# Mutations in a minibinder modelled against a Flavobacterium acetyltransferase

A loop phenylalanine, contacted by both a helix and a strand of the binder, was the most distinctive residue of the site. The target was a Flavobacterium acetyltransferase of the isoleucine patch superfamily, possibly a single domain of it, and the binder was 65 residues long. All structures were predicted, and every effect described rests on a computed rating of the interface, not on measurement.

Target sequence: MINNIRNKIFKIDRYLRIPRILYYRAFGMSVGFNSFVSEGYINYPSQVKIGKLSSLNRNFIIEYNCETLVNHSYPINIGNGVFIGACSSFDITLGITIKDSCMIAQGCKFIDHDHGVALGTLMKLQKGVSFPIVLEKDVWLGCNVVVLKGVCIGEGAVVAAGSVVIKSIPAYEIWGGVPAKFIKKRV

Starting binder sequence: MRQITFEEAKELLSPEDLEMVLKEQERNKGNPDPVLAIQTPSPSQEYQIRIFVKGNGEYFLQELR

Predicted complex (target, then binder):
């Protein structure tokens, strides 16, 4: 009896997603039809778009860390049919686009900027360069993948779990490691 | 934000950064809307700039002062 009750309570989060979506939409987030947004954190919902049939799973963090907000587009732009696993985080100054049908396993991190590292000045006072991150259609990221600034992951590419991607990946290739390197082509 | 020429963009960016901006521009060939390609410190290091690109060869500058 107690485990049956516990299991039912555990599933209640599924029903809380509808009020949560209405809350985010009120603050400017674009959320498409039949998408799911679990418990997580978004600092500026107006900077986030998620398309249709997509999911943001539990304990996600989405931060748009720019002093100037965008009014005419969504710098954090998630397409249709995208699965974003639990504990994924976005630390975005410029922008990220995740196109349709991507599968992002749990714990992935996206960071589109850095700090300057010149000698003679504290690094916290050195602004770095930001470049957008792009995941093309049908990309699969394994668990705990880190994607850094300016990386474009080509259509149908696969990135092995635990990898750190510092270079763009061609379409239909499988990469892995720290830093991620070519493993093989899909066939 | 204001439209700038390719030569103006070239003067604002390192060769490495310009190469990345041109890659983003090529990726967006056929997109009618400006796309944000880079945010970087200005040459003077006093403020940051953003450069937007269109696939047709137009460039736009936003100064983040």
């Amino acid at each position: 009896m107690i485990n049956n009750i516990r299991n039912k309570i555990f599933k209640i989060d599924r029903y809380l997603r509808i009020p949560r979506i209405l809350y985010y939409r009120a603050f400017g987030m674009s959320v498409g039809f039949n998408s799911f947004v679990s418990e997580g954190y978004i600092n500026y919902p107006s900077q986030v778009k998620i398309g249709k049939l997509s999911s943001l799973n539990r304990n996600f963090i989405i931060e748009y860390n720019c002093e100037t907000l965008v009014n005419h587009s969504y710098p954090i732009n998630i397409g249709n049919g995208v699965f974003i696993g639990a504990c994924s985080s976005f630390d975005i100054t410029l922008g990220i686009t995740i196109k349709d049908s991507c599968m992002i396993a749990q714990g992935c991190k996206f960071i589109d900027h850095d700090h300057g590292v010149a000698l003679g000045t504290l690094m916290k006072l050195q602004k770095g360069v930001s470049f957008p991150i792009v995941l093309e259609k049908d990309v699969w990221l394994g668990c705990n993948v880190v994607v850094l600034k300016g990386v474009c992951i080509g259509e149908g590419a696969v990135v092995a779990a635990g990898s750190v991607v510092i270079k763009s990946i061609p379409a239909y290739e499988i990469w892995g490691g720290v830093p991620a390197k070519f493993i093989k082509k899909r066939v | 934000m204001r439209q700038i020429t390719f030569e103006e963009a070239k003067e604002l960016l390192s060769p490495e950064d310009l190469e990345m901006v041109l890659k983003e521009q090529e990726r967006n060939k056929g997109n009618p809307d400006p796309v944000l390609a880079i945010q970087t410190p200005s040459p003077s290091q006093e403020y940051q700039i953003r450069i937007f690109v269109k696939g047709n060869g137009e460039y736009f500058l936003q100064e983040l002062r």

In the starting model, the target's Phe131 lay against binder residues Asp17 and Met20 of helix 2 and Ile38 of strand 1. Binder Gln39 formed a backbone-to-backbone hydrogen bond with target Ser130, while strands 2 and 3 reached the target's Tyr64, Thr68, Thr93, Leu94 and Lys127. Each mutant was built on the running best and compared with it. All mutations were in the binder.

## p.Met20Phe

The p.Met20Phe mutant scored below the starting design and was discarded. Met20, in helix 2, had rested against the target's Phe131 and Gly150, whereas the mutant could not be placed on the target with confidence. A flexible methionine may have fitted this surface more easily than a rigid ring, although no reliable structure was available to show it.

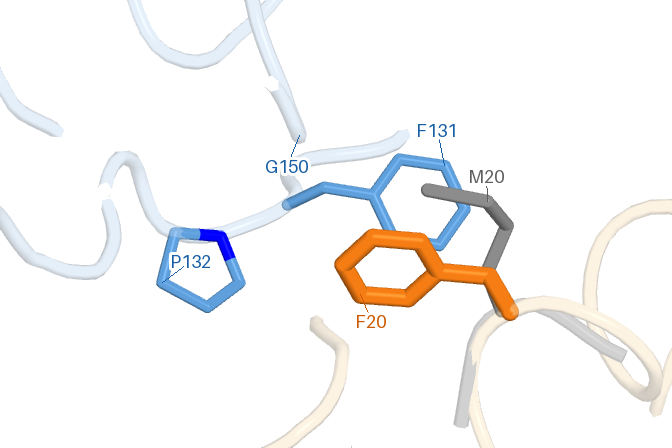
Close-up of p.Met20Phe with target Phe131, Pro132 and Gly150, showing the old side chain in gray, the new one in orange and the target's residues in blue. Throughout, dashed lines are the polar contacts of just the one model drawn; only those that persist from model to model count as bonds in the text.

## p.Phe52Trp

With p.Phe52Trp, the design scored above the starting binder and became the running best. Phe52, in strand 2, had made no consistent contact with the target, but tryptophan packed against the target's Val70. The larger indole ring probably bridged a gap to this nonpolar loop residue that the phenyl ring could not span.

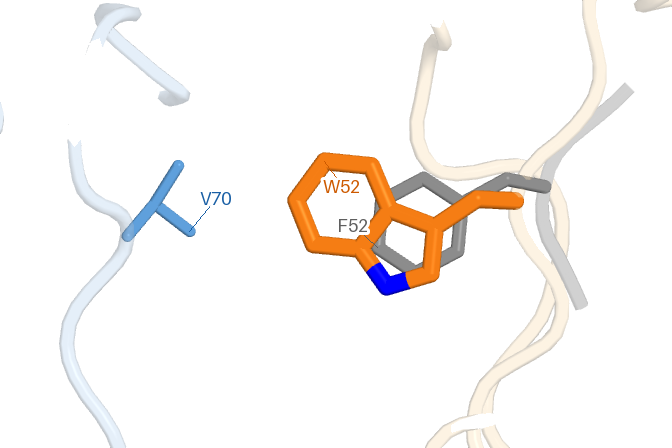
Close-up of p.Phe52Trp with target Val70.

## p.Glu24Asp + p.Leu64Tyr

The p.Glu24Asp + p.Leu64Tyr mutant scored far below the running best and was dropped. In helix 2, Glu24 had lain against the target's Pro132, which the shorter aspartate only grazed. In strand 3, Leu64 had packed against target Thr68, whereas tyrosine made only glancing contact with Thr68 and Cys66. Binder Arg27 also lost its contact with target Val134. Looser packing at both positions was a plausible cause, but their shares could not be separated.

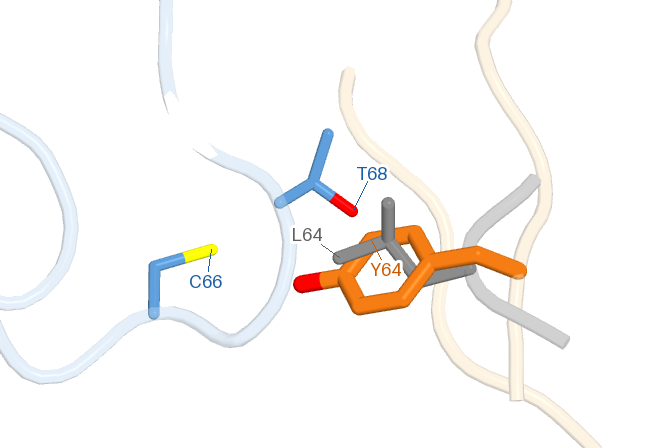
Close-up of p.Leu64Tyr with target Cys66 and Thr68.

## p.Ala37Asp + p.Leu64Met

Combining p.Ala37Asp + p.Leu64Met gave a mutant that scored far below the running best and was not kept. Ala37, in strand 1, had lightly brushed the target's Leu94, Ser130, Phe131 and Pro132, and Leu64 had rested on Thr68. No dependable binding arrangement was predicted for the mutant. A carboxylate may have been costly in the largely nonpolar surroundings of position 37, although the methionine could also have contributed.

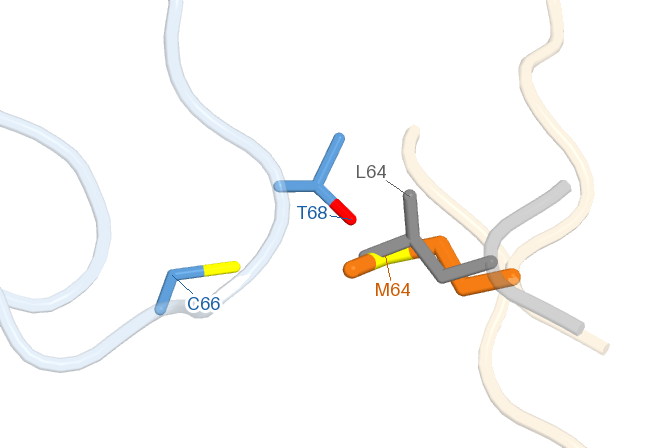
Close-up of p.Leu64Met with target Cys66 and Thr68, with the mutant laid onto the earlier design's pose.

## p.Asp17Tyr + p.Trp52Phe

The double mutant p.Asp17Tyr + p.Trp52Phe scored far below the running best and was set aside. In helix 2, tyrosine kept the contact that Asp17 had made with the target's Phe131 and added one with Val129. Returning position 52 to phenylalanine removed the packing against target Val70. Given the earlier single mutation, the reversion probably accounted for part of the loss. The tyrosine's own effect remained unknown, but its wider contact did not compensate.

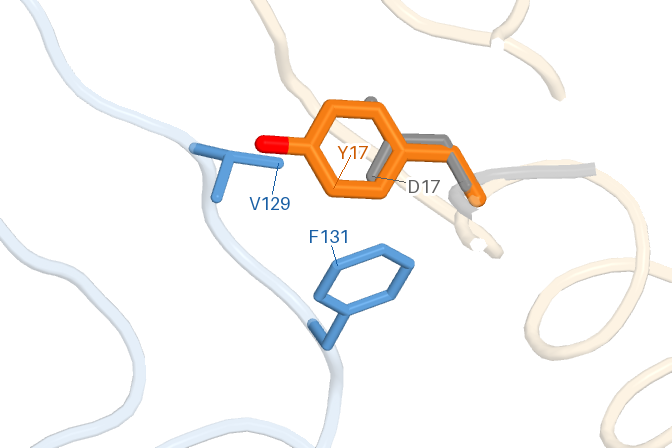
Close-up of p.Asp17Tyr with target Val129 and Phe131.

## p.Arg50Gly

The p.Arg50Gly mutant scored far below the running best and was not carried forward. From strand 2, Arg50 had hydrogen-bonded to the target's Tyr64 and to the backbone of Thr68 and Thr93. Glycine made no lasting contact, and binder Leu64 also came away from Thr68. A guanidinium group can donate hydrogen bonds in several directions, so the arginine probably anchored this part of the interface. Glycine may also have made the strand less stable.

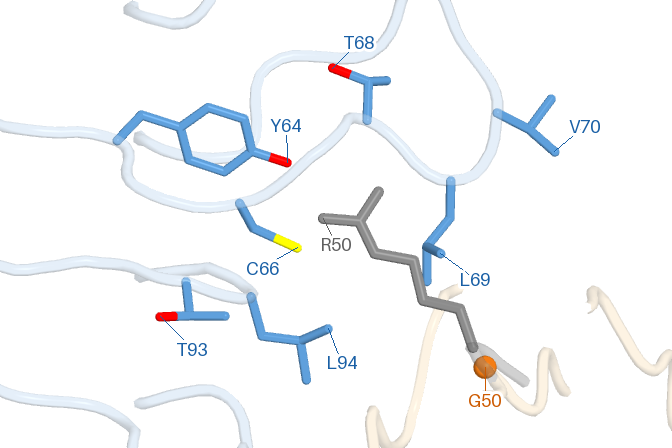
Close-up of p.Arg50Gly with target Tyr64, Cys66, Thr68, Leu69, Val70, Thr93 and Leu94.

## p.Gln48Lys

After p.Gln48Lys, the design scored below the running best, so glutamine was retained. Both side chains at this strand 2 position packed against the target's Lys127, and the contacts alone did not explain the difference. Repulsion between two neighbouring positive charges was one possibility.

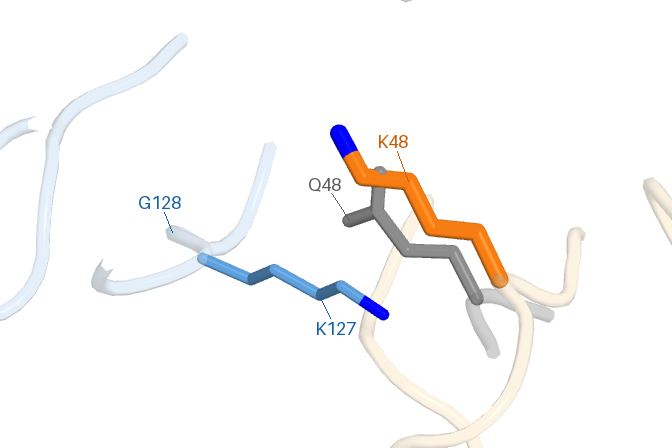
Close-up of p.Gln48Lys with target Lys127 and Gly128.

## p.Arg27Gln + p.Leu36Glu

The pair p.Arg27Gln + p.Leu36Glu scored far below the running best and was discarded. Arg27, in helix 2, had lain against the target's Val134 and Cys152, and Leu36, in strand 1, against Leu94. The mutant's position on the target was too uncertain for new contacts to be assigned. Either shortening the arginine or placing a negative charge beside a leucine could have been responsible.

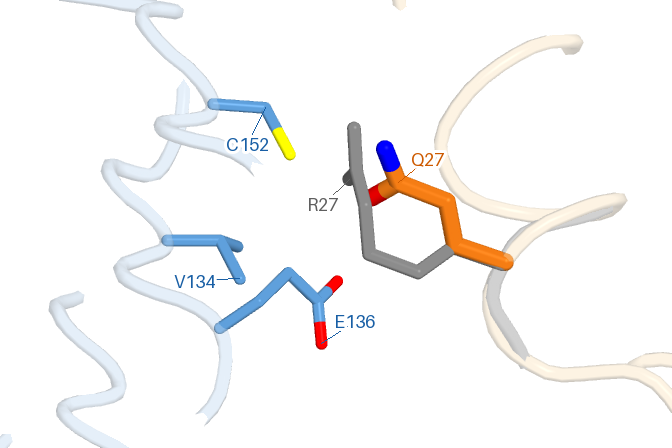
Close-up of p.Arg27Gln with target Val134, Glu136 and Cys152, with the mutant laid onto the earlier design's pose.

## p.Leu36Pro

The p.Leu36Pro mutant scored above the running best and replaced it, with Trp52 carried along. Like leucine, proline packed against the target's Leu94, and binder Arg50 regained a contact with Leu94 that it had made in the starting model. The compact ring preserved a nonpolar surface and may have stiffened this part of strand 1 or left more room for the arginine.

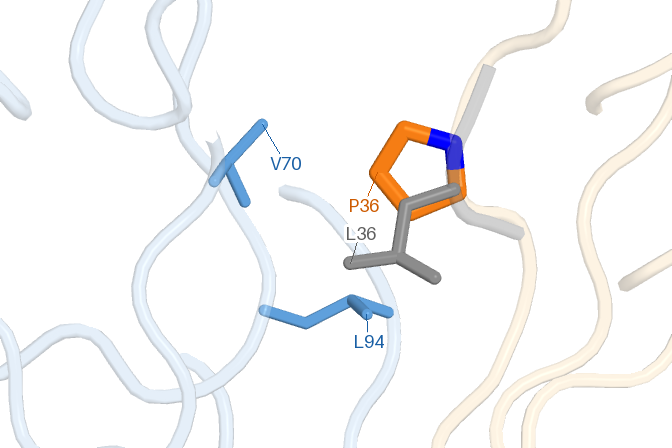
Close-up of p.Leu36Pro with target Val70 and Leu94.

## p.Ala9Val

With p.Ala9Val, the design scored about level with the running best, which stayed in place. Neither alanine nor valine at this helix 1 position made persistent contact with the target. The small increase in bulk appeared to be tolerated away from the interface.

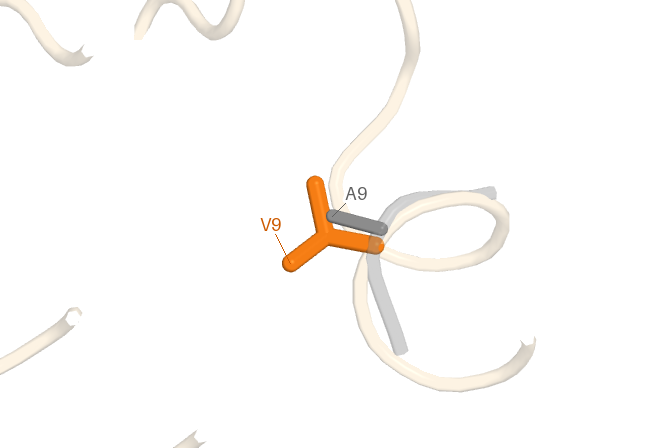
Close-up of p.Ala9Val, with no target residue near enough to be drawn.

## p.Met20Phe + p.Gln48Asp

The p.Met20Phe + p.Gln48Asp mutant scored far below the running best and was dropped. Here Phe20 contacted the target's Phe131 and Gly150, as methionine had. Asp48 remained against target Lys127 and added a salt bridge to it. These contacts did not account for the decline. Phe20 had been unfavorable alone and may have contributed again, so the aspartate could not be judged separately, but its salt bridge did not rescue the pair.

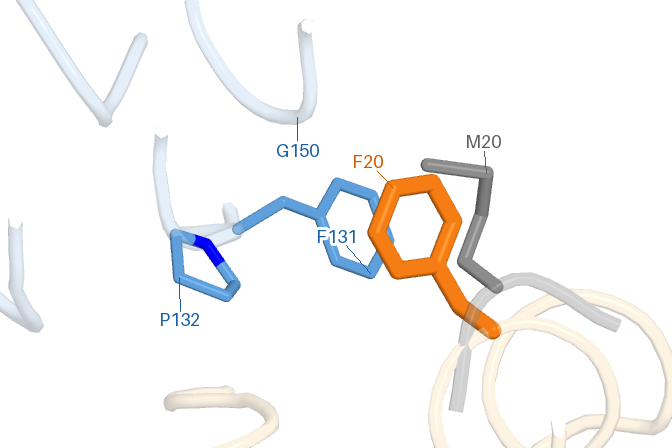
Close-up of p.Met20Phe with target Phe131, Pro132 and Gly150.

## p.Arg27Tyr

On its own, p.Arg27Tyr scored below the running best and was not adopted. Arg27 had packed against the target's Val134 and Cys152. Tyrosine kept Val134, exchanged Cys152 for Glu136, and hydrogen-bonded to the target's Lys99 and Glu136. Elsewhere, binder Trp52 lost its contact with target Val70. That loss, or the removal of a positive charge near Glu136, may have outweighed the new hydrogen bonds.

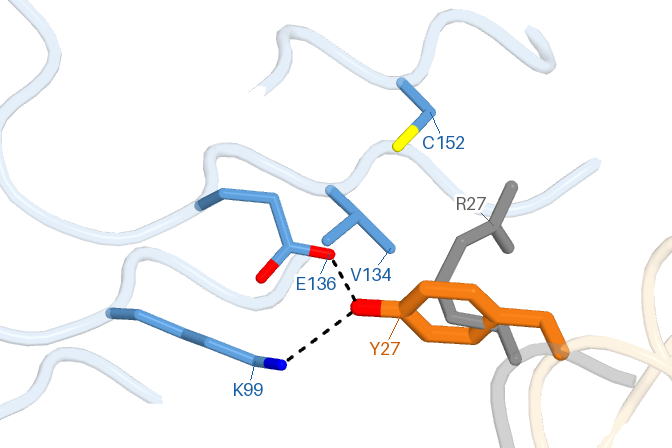
Close-up of p.Arg27Tyr with target Lys99, Val134, Glu136 and Cys152.

## p.Glu24Arg + p.Gln39Met

Together, p.Glu24Arg + p.Gln39Met scored below the running best, and neither was kept. Arg24 packed against the target's Pro132, as glutamate had. In strand 1, Met39 preserved the backbone hydrogen bond with target Ser130 and added packing against Cys66 and Thr93. Meanwhile, binder Arg50 shifted a hydrogen bond from the backbone of target Thr93 to that of Thr68, and binder Arg27 lost contact with Val134. These rearrangements may have offset the added packing, but neither mutation could be singled out.

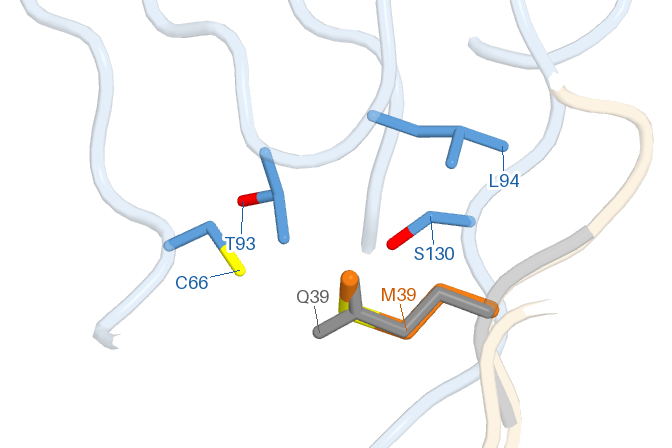
Close-up of p.Gln39Met with target Cys66, Thr93, Leu94 and Ser130.

## p.Met20Phe + p.Gln39Met

The combination p.Met20Phe + p.Gln39Met scored below the running best and was set aside. Phe20 kept the contact with target Phe131 but lost the one with Gly150. Met39 again retained the bond to Ser130 and reached Cys66 and Thr93, and binder Arg50 again switched from the Thr93 backbone to that of Thr68. The recurrence suggested that methionine redirected the arginine. Whether this was costly remained unclear, because Phe20 alone had also lowered the result.

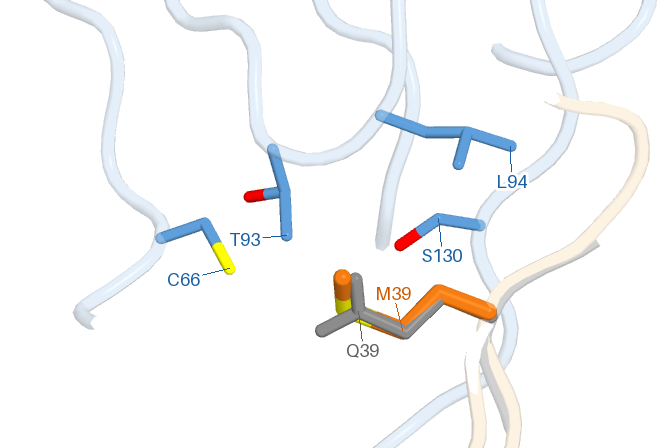
Close-up of p.Gln39Met with target Cys66, Thr93, Leu94 and Ser130.

## p.Asp17Glu + p.Ile38Val

The p.Asp17Glu + p.Ile38Val mutant scored above the running best and took its place. The longer Glu17 stayed against the target's Phe131, while the smaller Val38 kept Phe131 and gave up Val129. Three unmutated binder residues gained contacts: Glu16 with Phe131, Met20 with Pro132, and Gln48 through a hydrogen bond to the backbone of Gly128. The paired size changes may have let the binder settle more closely around Phe131, although neither was tested alone.

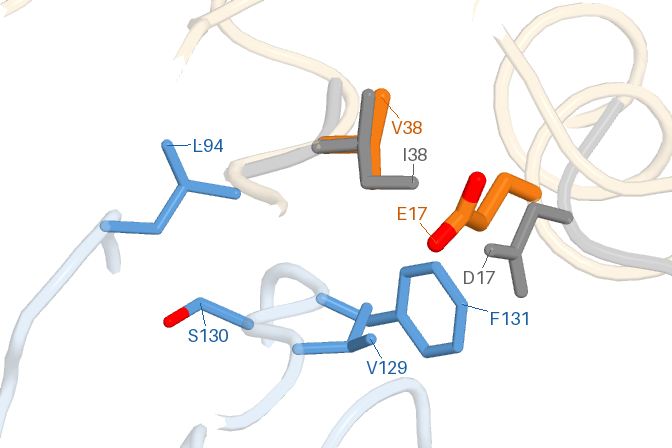
Close-up of p.Asp17Glu + p.Ile38Val with target Leu94, Val129, Ser130 and Phe131.

## Final design

The best design overall carried p.Asp17Glu + p.Leu36Pro + p.Ile38Val + p.Phe52Trp. It scored far above the starting binder, and its interface was predicted with confidence. In this model, binder Arg27 also formed a salt bridge with target Glu136, and Trp52 reached target His72 as well as Val70.

Final binder sequence: MRQITFEEAKELLSPEELEMVLKEQERNKGNPDPVPAVQTPSPSQEYQIRIWVKGNGEYFLQELR

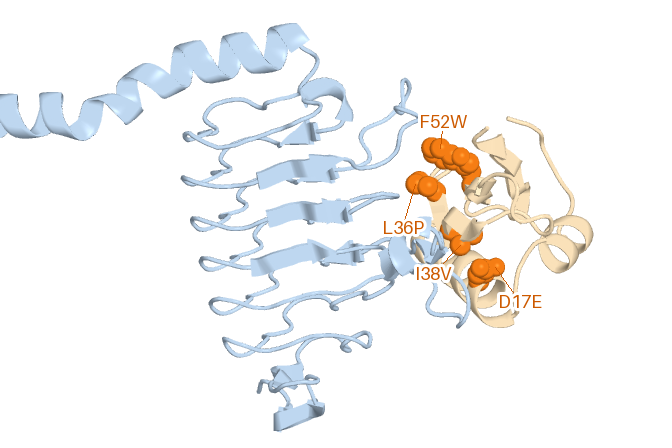
The whole final complex, with the target in pale blue, the binder in pale orange and the side chains that differ from the start as orange spheres.

## What the predictions favored at this site

The predictions favored enclosing the target's Phe131 with nonaromatic side chains: the binder's flexible Met20, compact Val38, and Glu16 and Glu17. The best model also kept the backbone bond from binder Gln39 to target Ser130, with Thr40 against Val129 and Pro41 and neutral Gln48 against Lys127.

Beside the target's Tyr64 and Thr93, the predictions favored a long hydrogen-bond donor, binder Arg50. They also favored a large aromatic residue at binder position 52 to reach Val70, and proline at position 36 against Leu94. Arginine was preferred at position 27, near the target's Val134, Cys152 and Glu136. Binder Glu24 on Pro132 and Leu64 on Thr68 were retained, although their replacements were tested only in pairs.

The single mutants argued against phenylalanine at binder position 20, tyrosine at 27, lysine at 48 and glycine at 50. Acidic residues at 36, 37 and 48 and methionine at 39 appeared only in lower-scoring pairs, so the case against them was weaker. An added salt bridge, hydrogen bond or packing contact did not in itself ensure better predicted binding.